The site on this bacterial UspA domain-containing protein poses a mixed chemical problem. A helix and neighbouring strands present oily leucines and isoleucines, aromatic tyrosines, charged side chains and backbone polar groups, all close together. A binder has to cover the greasy patches without leaving polar atoms buried and unpaired.

The target sequence is: MDENKILLPYNFTDMDKKALEFICRTYVNHDDVSVTVFHAYSPVPDIDVSKSSVMEKMSSNLHYLRRQVIDQESRMIEIKQYLLSEGFKDSRVNYLYLPKKKDIAREIIQLARDERYHTIVLSRSGTVTSFFIPSVFNKVVTTLKNVTITIIT

The starting binder, a nanobody, is: QVQLQESGGGLVQAGGSLRLSCTASGRTFSELSMGWFRQAPGKDREFVAAISRSGDSTDNAGSVKGRFTISRDNAKNTVYLQMNSLKPEDTAVYYCAATYGVLLNVPLSYAYWGQGTQVTVSS

Computed backbone of the complex, before any changes:
């Protein structure tokens, strides 16, 4: 295994953008490094739209919610295109846009194990409390072994 | 860590039918939406068909609508493309792809790709 696989959980904050810029500055010229940008979206029920005439009459709210999920995925495509424009080859960049299940820290941990990421880049968000409420950072650090964690503050 | 393998390609006469299969290995096939893309010589890769992870939603490119049907069997971790009324213009390498996302007709949205299977339609 010669490739160093980086996971960047991304929640569209200014700090996440700084983490993305750090990855570009640090790794663009390392041909053995790949980057996956990860976002967990709020799922909309997968209702049978093959009967679209009926479903169009039933609920404009479902259409609106699906549109929001689609629009947010377009932002993930823009991030991938940004990484390509900075010089990453197509084979070295990807994104994962998957439905949120329960807890983002568990999703990051499961991805790191299942996809064998070597490095996780985490950004500090303005919503993280420092010592009374468990944060994504604390769960990831205490659970994963043999994984490099880089923190952008 | 999803690996995809296409099968079922080959040579067929115009007007004939062919069924492509794509088997996923790894994890959580039931959480993946699946798509078929194709690439003819000298042309860009184009969308053919997609199916949502539940199987409840499908989409087809206009050029194959009414002729191609995508389906899935989650128990077998397999997606199928039934291709009927085949035309010489359908000749291409067909690729299976998988995504967790919802933009199913965009190649950039697919994280996992098979190696492709050749379909040749003779006149």
């Amino acid at each position: 295994m010669d490739e160093n696989k980086i996971l960047l959980p991304y929640n569209f904050t200014d700090m996440d953008k700084k983490a993305l810029e750090f990855i570009c500055r640090t790794y663009v010229n390392h041909d053995d490094v790949s980057v996956t940008v990860f976002h967990a979206y709020s799922p909309v029920p997968d209702i049978d739209v093959s009967k679209s005439s009926v479903m169009e009459k039933m609920s404009s709210n479902l259409h609106y919610l699906r549109r929001q999920v689609i629009d947010q995925e377009s932002r993930m495509i823009e991030i991938k295109q940004y990484l390509l424009s900075e010089g990453f080859k197509d084979s070295r960049v990807n994104y994962l846009y998957l439905p949120k299940k329960k807890d983002i820290a568990r999703e990051i941990i499961q991805l790191a194990r299942d996809e064998r990421y070597h490095t996780i880049v985490l950004s500090r968000s303005g919503t993280v409390t420092s010592f009374f409420i468990p944060s994504v950072f604390n769960k990831v650090v205490t659970t994963l072994k043999n994984v490099t964690i880089t923190i952008i503050t | 860590q999803v690996q995809l393998q296409e099968s079922g390609g080959g040579l067929v006469q115009a007007g004939g039918s062919l069924r492509l299969s794509c088997t996923a290995s790894g994890r959580t096939f039931s959480e993946l939406s699946m798509g078929w893309f194709r690439q003819a010589p000298g042309k860009d890769r184009e969308f053919v068909a997609a199916i949502s992870r539940s199987g409840d939603s499908t989409d087809n490119a206009g050029s194959v609508k009414g002729r191609f049907t995508i389906s899935r069997d989650n128990a077998k971790n397999t997606v199928y493309l039934q291709m009927n009324s085949l035309k010489p213009e359908d000749t291409a390498v067909y690729y299976c792809a998988a995504t967790y996302g919802v933009l199913l007709n965009v190649p950039l949205s697919y994280a996992y790709w098979g190696q492709g299977t050749q379909v040749t339609v003779s006149s």

Both chains are numbered sequentially. All structures and effects described here come from computer prediction, not measurement, and real binding may differ.

The nanobody initially works mostly through its CDR3 loop. Its Val102, Leu103 and Leu108 lie against the target's helix, while its Tyr100, Gly101, Ala111 and Tyr112 meet the strand running from Asn94 to Leu98. Each step modifies the current lead, meaning the best design so far.

The first step, S57T/G101R/Y110L, is predicted to impair binding severely, leaving no reliable pose. The binder's Gly101 makes a backbone hydrogen bond with target Tyr97, and a long, charged arginine may not fit so near the strand. Ser57 in CDR2 has no steady contact and Tyr110 only grazes target Asn94, but the three effects cannot be separated.

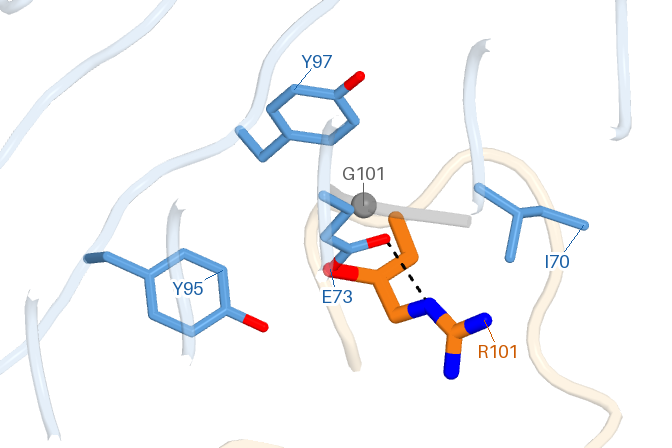
G101R near target Glu73, Tyr95 and Tyr97, with the old side chain in gray, the new one in orange and target residues in blue. Only one of the repeated predictions is pictured each time, with dashes for its possible hydrogen bonds; some don't hold up in repeat predictions, and the text doesn't count them.

S52Y/D56Y/Y100R is expected to be a much weaker binder, again without a trustworthy pose. Two bulky rings enter CDR2 positions that had no steady target contact. Meanwhile, arginine displaces the binder's Tyr100 from target Leu96 and Leu98, plausibly a poor trade on a greasy surface.

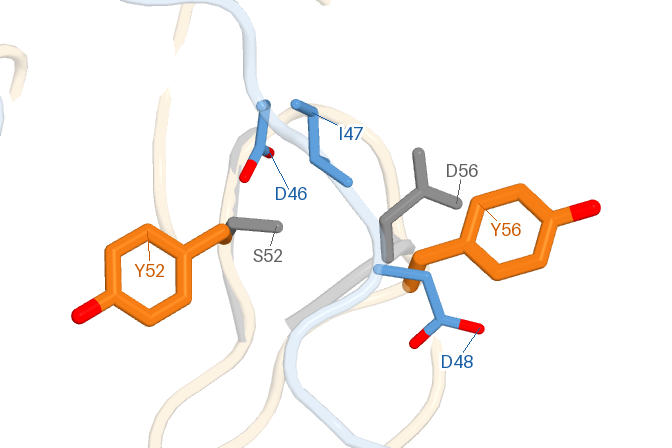
S52Y/D56Y overlaid on the earlier pose, near target Asp46, Ile47 and Asp48.

Next comes G101N, which is predicted to improve binding greatly. Where glycine bonded only to target Tyr97, asparagine hydrogen-bonds to the backbone of both Tyr95 and Tyr97 and rests against Tyr95. Its short amide can donate and accept hydrogen bonds, which probably suits exposed strand backbone.

Nearby, the binder's Val102 gains contact with target Tyr97 and loses Val69, while its Tyr100 lets go of Leu98. A salt bridge from Glu31 in CDR1 to target Lys101 also disappears. This variant becomes the current lead.

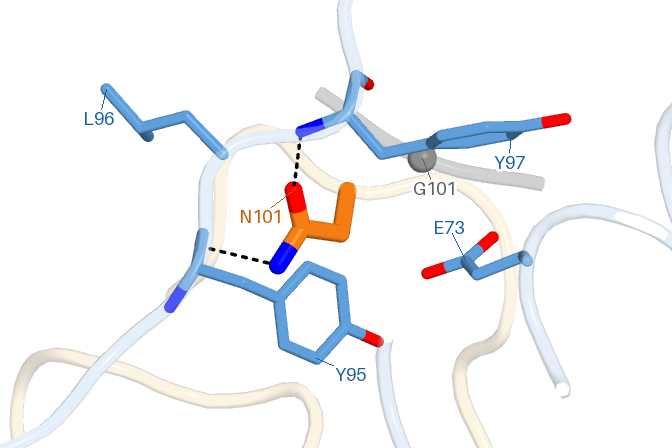
G101N beside target Glu73, Tyr95, Leu96 and Tyr97.

With S109L, the design is expected to be a far weaker binder. The binder's Ser109 only brushes Glu73 on the target's helix and Tyr95 on its strand, yet leucine here yields no dependable pose. A light contact need not mean spare room, and the larger side chain may crowd this junction.

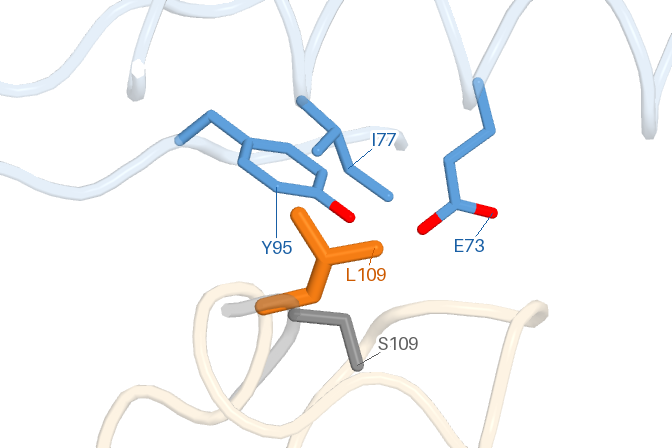
S109L overlaid on the earlier pose, near target Glu73, Ile77 and Tyr95.

A111L is predicted to improve binding. In the current lead, the binder's Ala111 hardly reaches target Asn94, whereas leucine settles against both Asn94 and Leu96. The extra reach probably lets it cover hydrophobic surface that a methyl group cannot. The replacement is carried forward.

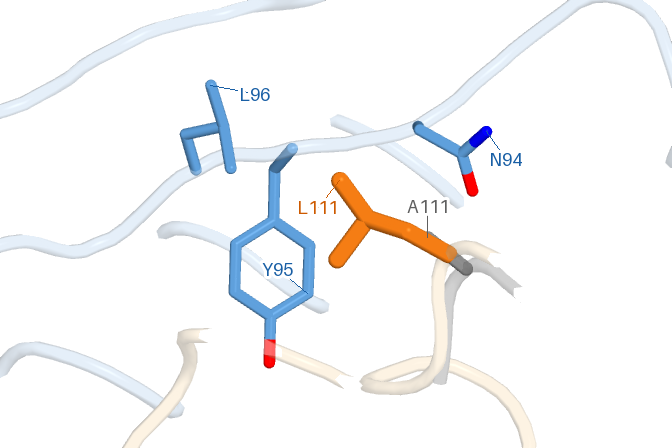
A111L beside target Asn94, Tyr95 and Leu96.

The combination N101S/S109I/L111R is expected to give a much weaker binder with no credible pose. Serine may be too short to reproduce Asn101's bonds to the target backbone. Isoleucine adds bulk at the binder's Ser109, which now nestles against target Tyr95, and arginine brings charge to the contact with target Leu96. Any of these could contribute.

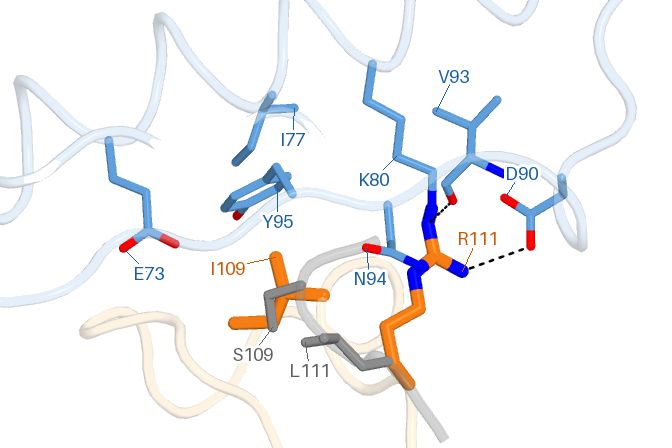
S109I/L111R near target Glu73, Ile77, Asn94 and Tyr95.

For Y100E/V102H/L111Y, the prediction is that binding is badly impaired and placement becomes uncertain. The binder's Tyr100 and Leu111 both lean on target Leu96, and its Val102 lies against Tyr41 and Tyr97. A carboxylate, a polar ring and a bulkier aromatic may together disrupt this largely hydrophobic packing.

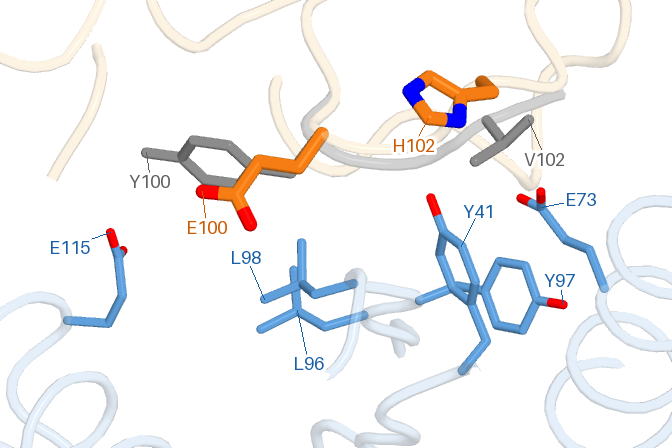
Y100E/V102H overlaid on the earlier pose, near target Tyr41, Leu96, Tyr97 and Leu98.

V106L/Y110H/L111V looks chemically milder and is predicted to impair binding heavily, with no convincing pose. The binder's Val106 only skims target Ile77, and its Tyr110 skims Lys80 and Asn94. Valine at 111 may reach Leu96 less well than leucine, but the contacts do not explain so large a loss.

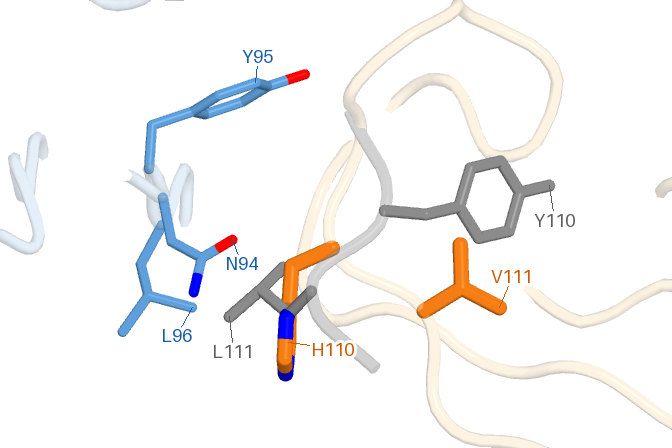
Y110H/L111V beside target Asn94, Tyr95 and Leu96.

A much weaker binder is expected from N101T/L108M/L111A, whose position on the target is unresolved. Threonine lacks the amide of the binder's Asn101, and alanine undoes the earlier gain at 111. Flexible methionine replaces Leu108, which sits against Ile77, Lys80 and Gln81 on the target's helix. The individual costs remain unknown.

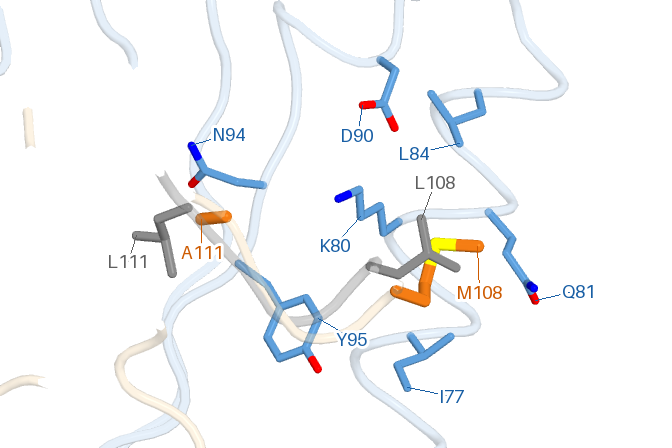
L108M/L111A near target Ile77, Lys80, Gln81 and Asn94.

V106T on its own is predicted to leave binding essentially unchanged. Threonine has much the same shape as valine, with a hydroxyl in place of a methyl, and makes the same glancing contact with target Ile77. This peripheral position apparently tolerates some polarity. The current lead stays as it is.

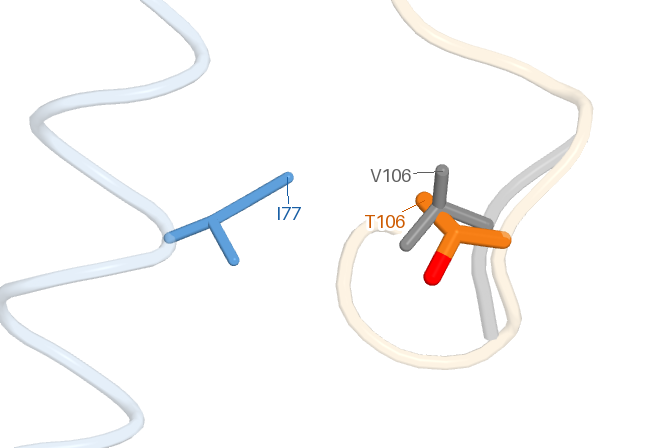
V106T next to target Ile77.

The following step, S109R, is predicted to impair binding sharply. The binder's serine fits against target Tyr95, but arginine gives no reliable pose, even though target Glu73 offers an opposite charge nearby. Since both leucine and arginine fare badly as single replacements, size is a likelier problem than polarity.

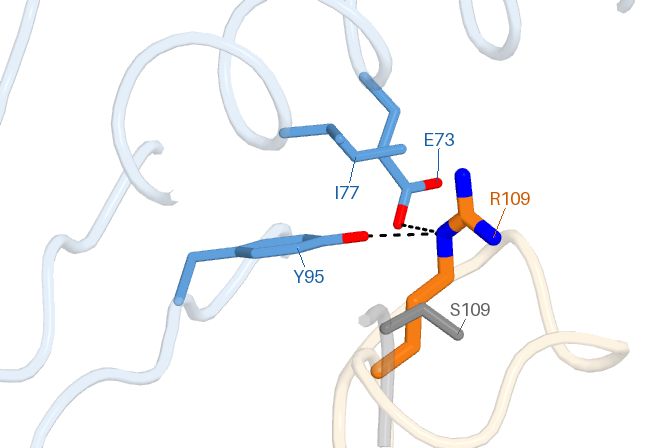
S109R near target Glu73, Ile77 and Tyr95.

Y100D/L108R/L111S is expected to be a far weaker binder and finds no dependable placement. Three residues that cover the target's Leu96 or Ile77 become charged or polar at once. Hydrophobic packing is probably lost on both strand and helix, and arginine may also be repelled by target Lys80.

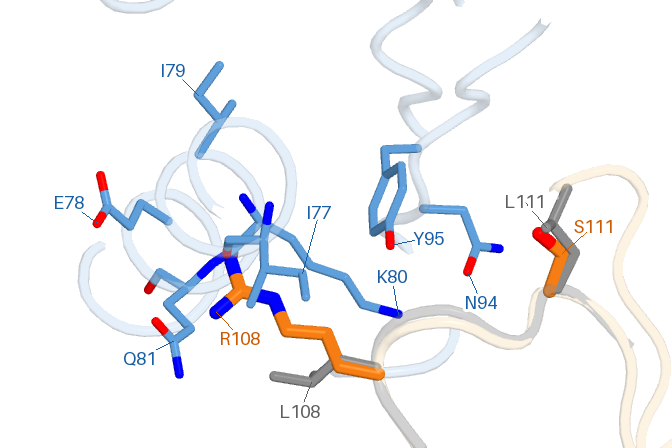
L108R/L111S overlaid on the earlier pose, near target Ile77, Lys80, Gln81 and Asn94.

With L103I/V106T/L111I, a stronger binder is expected. In the current lead, the binder's Leu103 touches only target Glu73. Isoleucine keeps that contact and its backbone hydrogen bond while also meeting Ile70 and Ile77, on the helical turns to either side. The binder's Ile111 retains Asn94 and Leu96, and Thr106 still just grazes Ile77.

Broader packing on the helix is a plausible explanation, since V106T alone was neutral, but neither isoleucine is tested separately. All three replacements pass into the current lead.

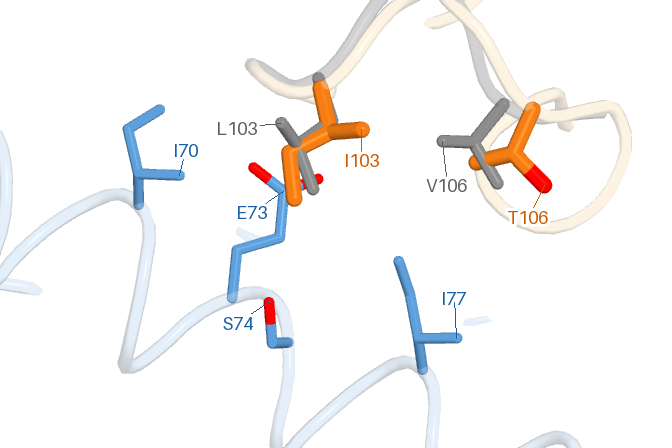
L103I/V106T along target Ile70, Glu73, Ser74 and Ile77.

N101A/P107W/S109D is predicted to impair binding drastically, leaving the pose in doubt. Alanine removes the amide facing the target's strand, and aspartate puts a negative charge near target Glu73. The binder's Pro107 scarcely touches target Lys80, but exchanging its rigid ring for tryptophan could reshape the loop. These possibilities cannot be told apart here.

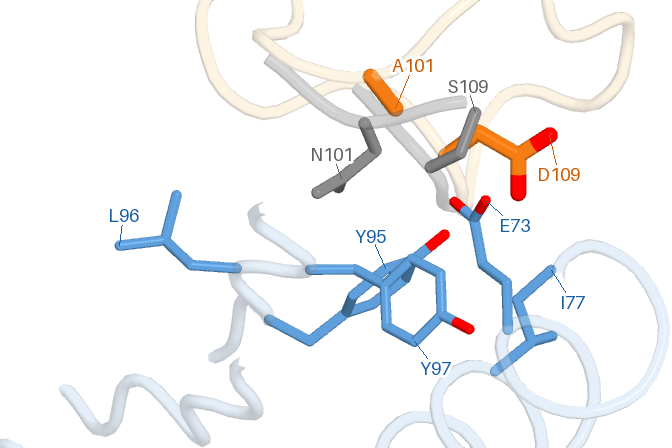
N101A/S109D overlaid on the earlier pose, near target Glu73, Tyr95 and Tyr97.

Tried alone, N101R is expected to make a much weaker binder, with no credible pose. Asparagine's bonds to the backbone of target Tyr95 and Tyr97 probably depend on its short reach. Arginine has plenty of hydrogen-bond donors but carries them on a long, charged arm, which may also help explain the first step.

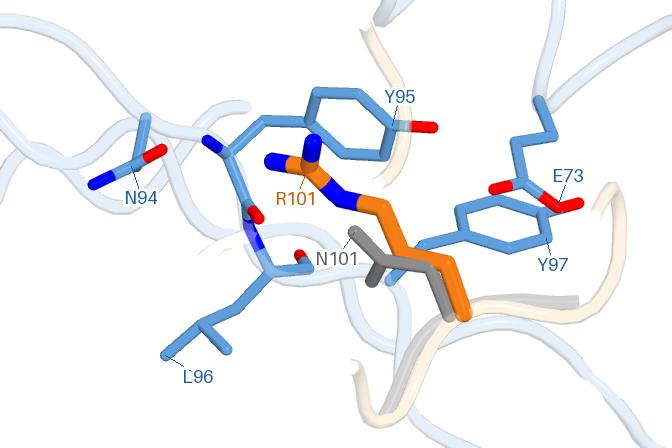
N101R overlaid on the earlier pose, near target Glu73, Tyr95 and Tyr97.

I103Y is predicted to impair binding, though the complex still has a defined pose. Tyrosine meets the same target residues, Ile70, Glu73 and Ile77, and keeps the backbone bond to Glu73. The binder's Gln1 even gains a backbone hydrogen bond with target Asp114. The contacts do not explain the decline, although a flat ring may fit the helix less snugly. Isoleucine stays.

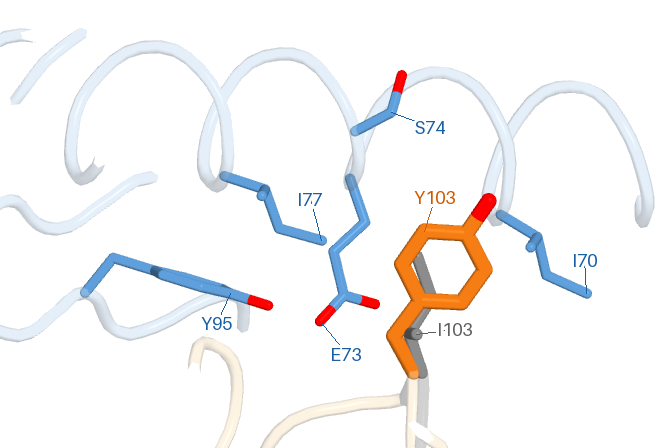
I103Y against target Ile70, Glu73, Ile77 and Tyr95.

The best design overall carries G101N/L103I/V106T/A111I relative to the start. It is expected to be a much stronger binder than the original, and its interface is modelled with confidence.

Its sequence is: QVQLQESGGGLVQAGGSLRLSCTASGRTFSELSMGWFRQAPGKDREFVAAISRSGDSTDNAGSVKGRFTISRDNAKNTVYLQMNSLKPEDTAVYYCAATYNVILNTPLSYIYWGQGTQVTVSS

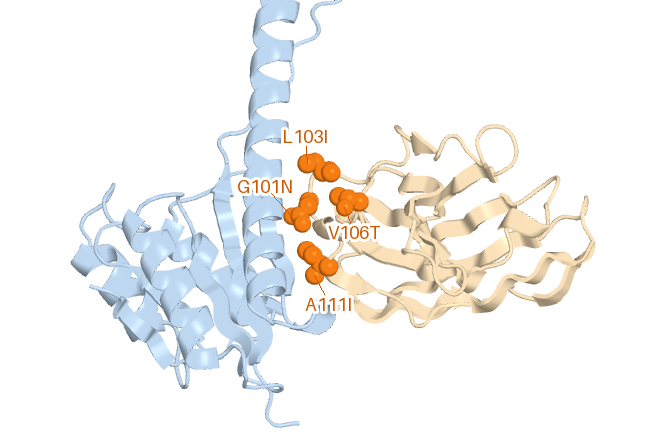
The final complex, with the target in pale blue, the binder in pale orange and the changed side chains as orange spheres.

For this target, the predictions favor a CDR3 that spans helix and strand with closely fitted side chains. The clearest gain comes from asparagine at binder position 101, bonding to the backbone of target Tyr95 and Tyr97. Along the helix, they favor aliphatic residues: Val102 against target Ile70 and the nearby Tyr41 and Tyr97, Ile103 against Ile70, Glu73 and Ile77, and Leu108 against Ile77, Lys80 and Gln81. The backbones of these three also hydrogen-bond to target Glu73 or Lys80.

On the strand, leucine or isoleucine at binder position 111 covers Asn94 and Leu96, while a small serine at 109 fits beside Tyr95. The binder's Tyr100 ends up against target Leu98, its Tyr112 hydrogen-bonds to Glu115, and position 106 accepts valine or threonine.

The predictions argue against arginine at 101, large side chains at 109 and tyrosine at 103. Charged residues at 100, 108 and 111 also look unfavorable, although that evidence comes only from combined replacements.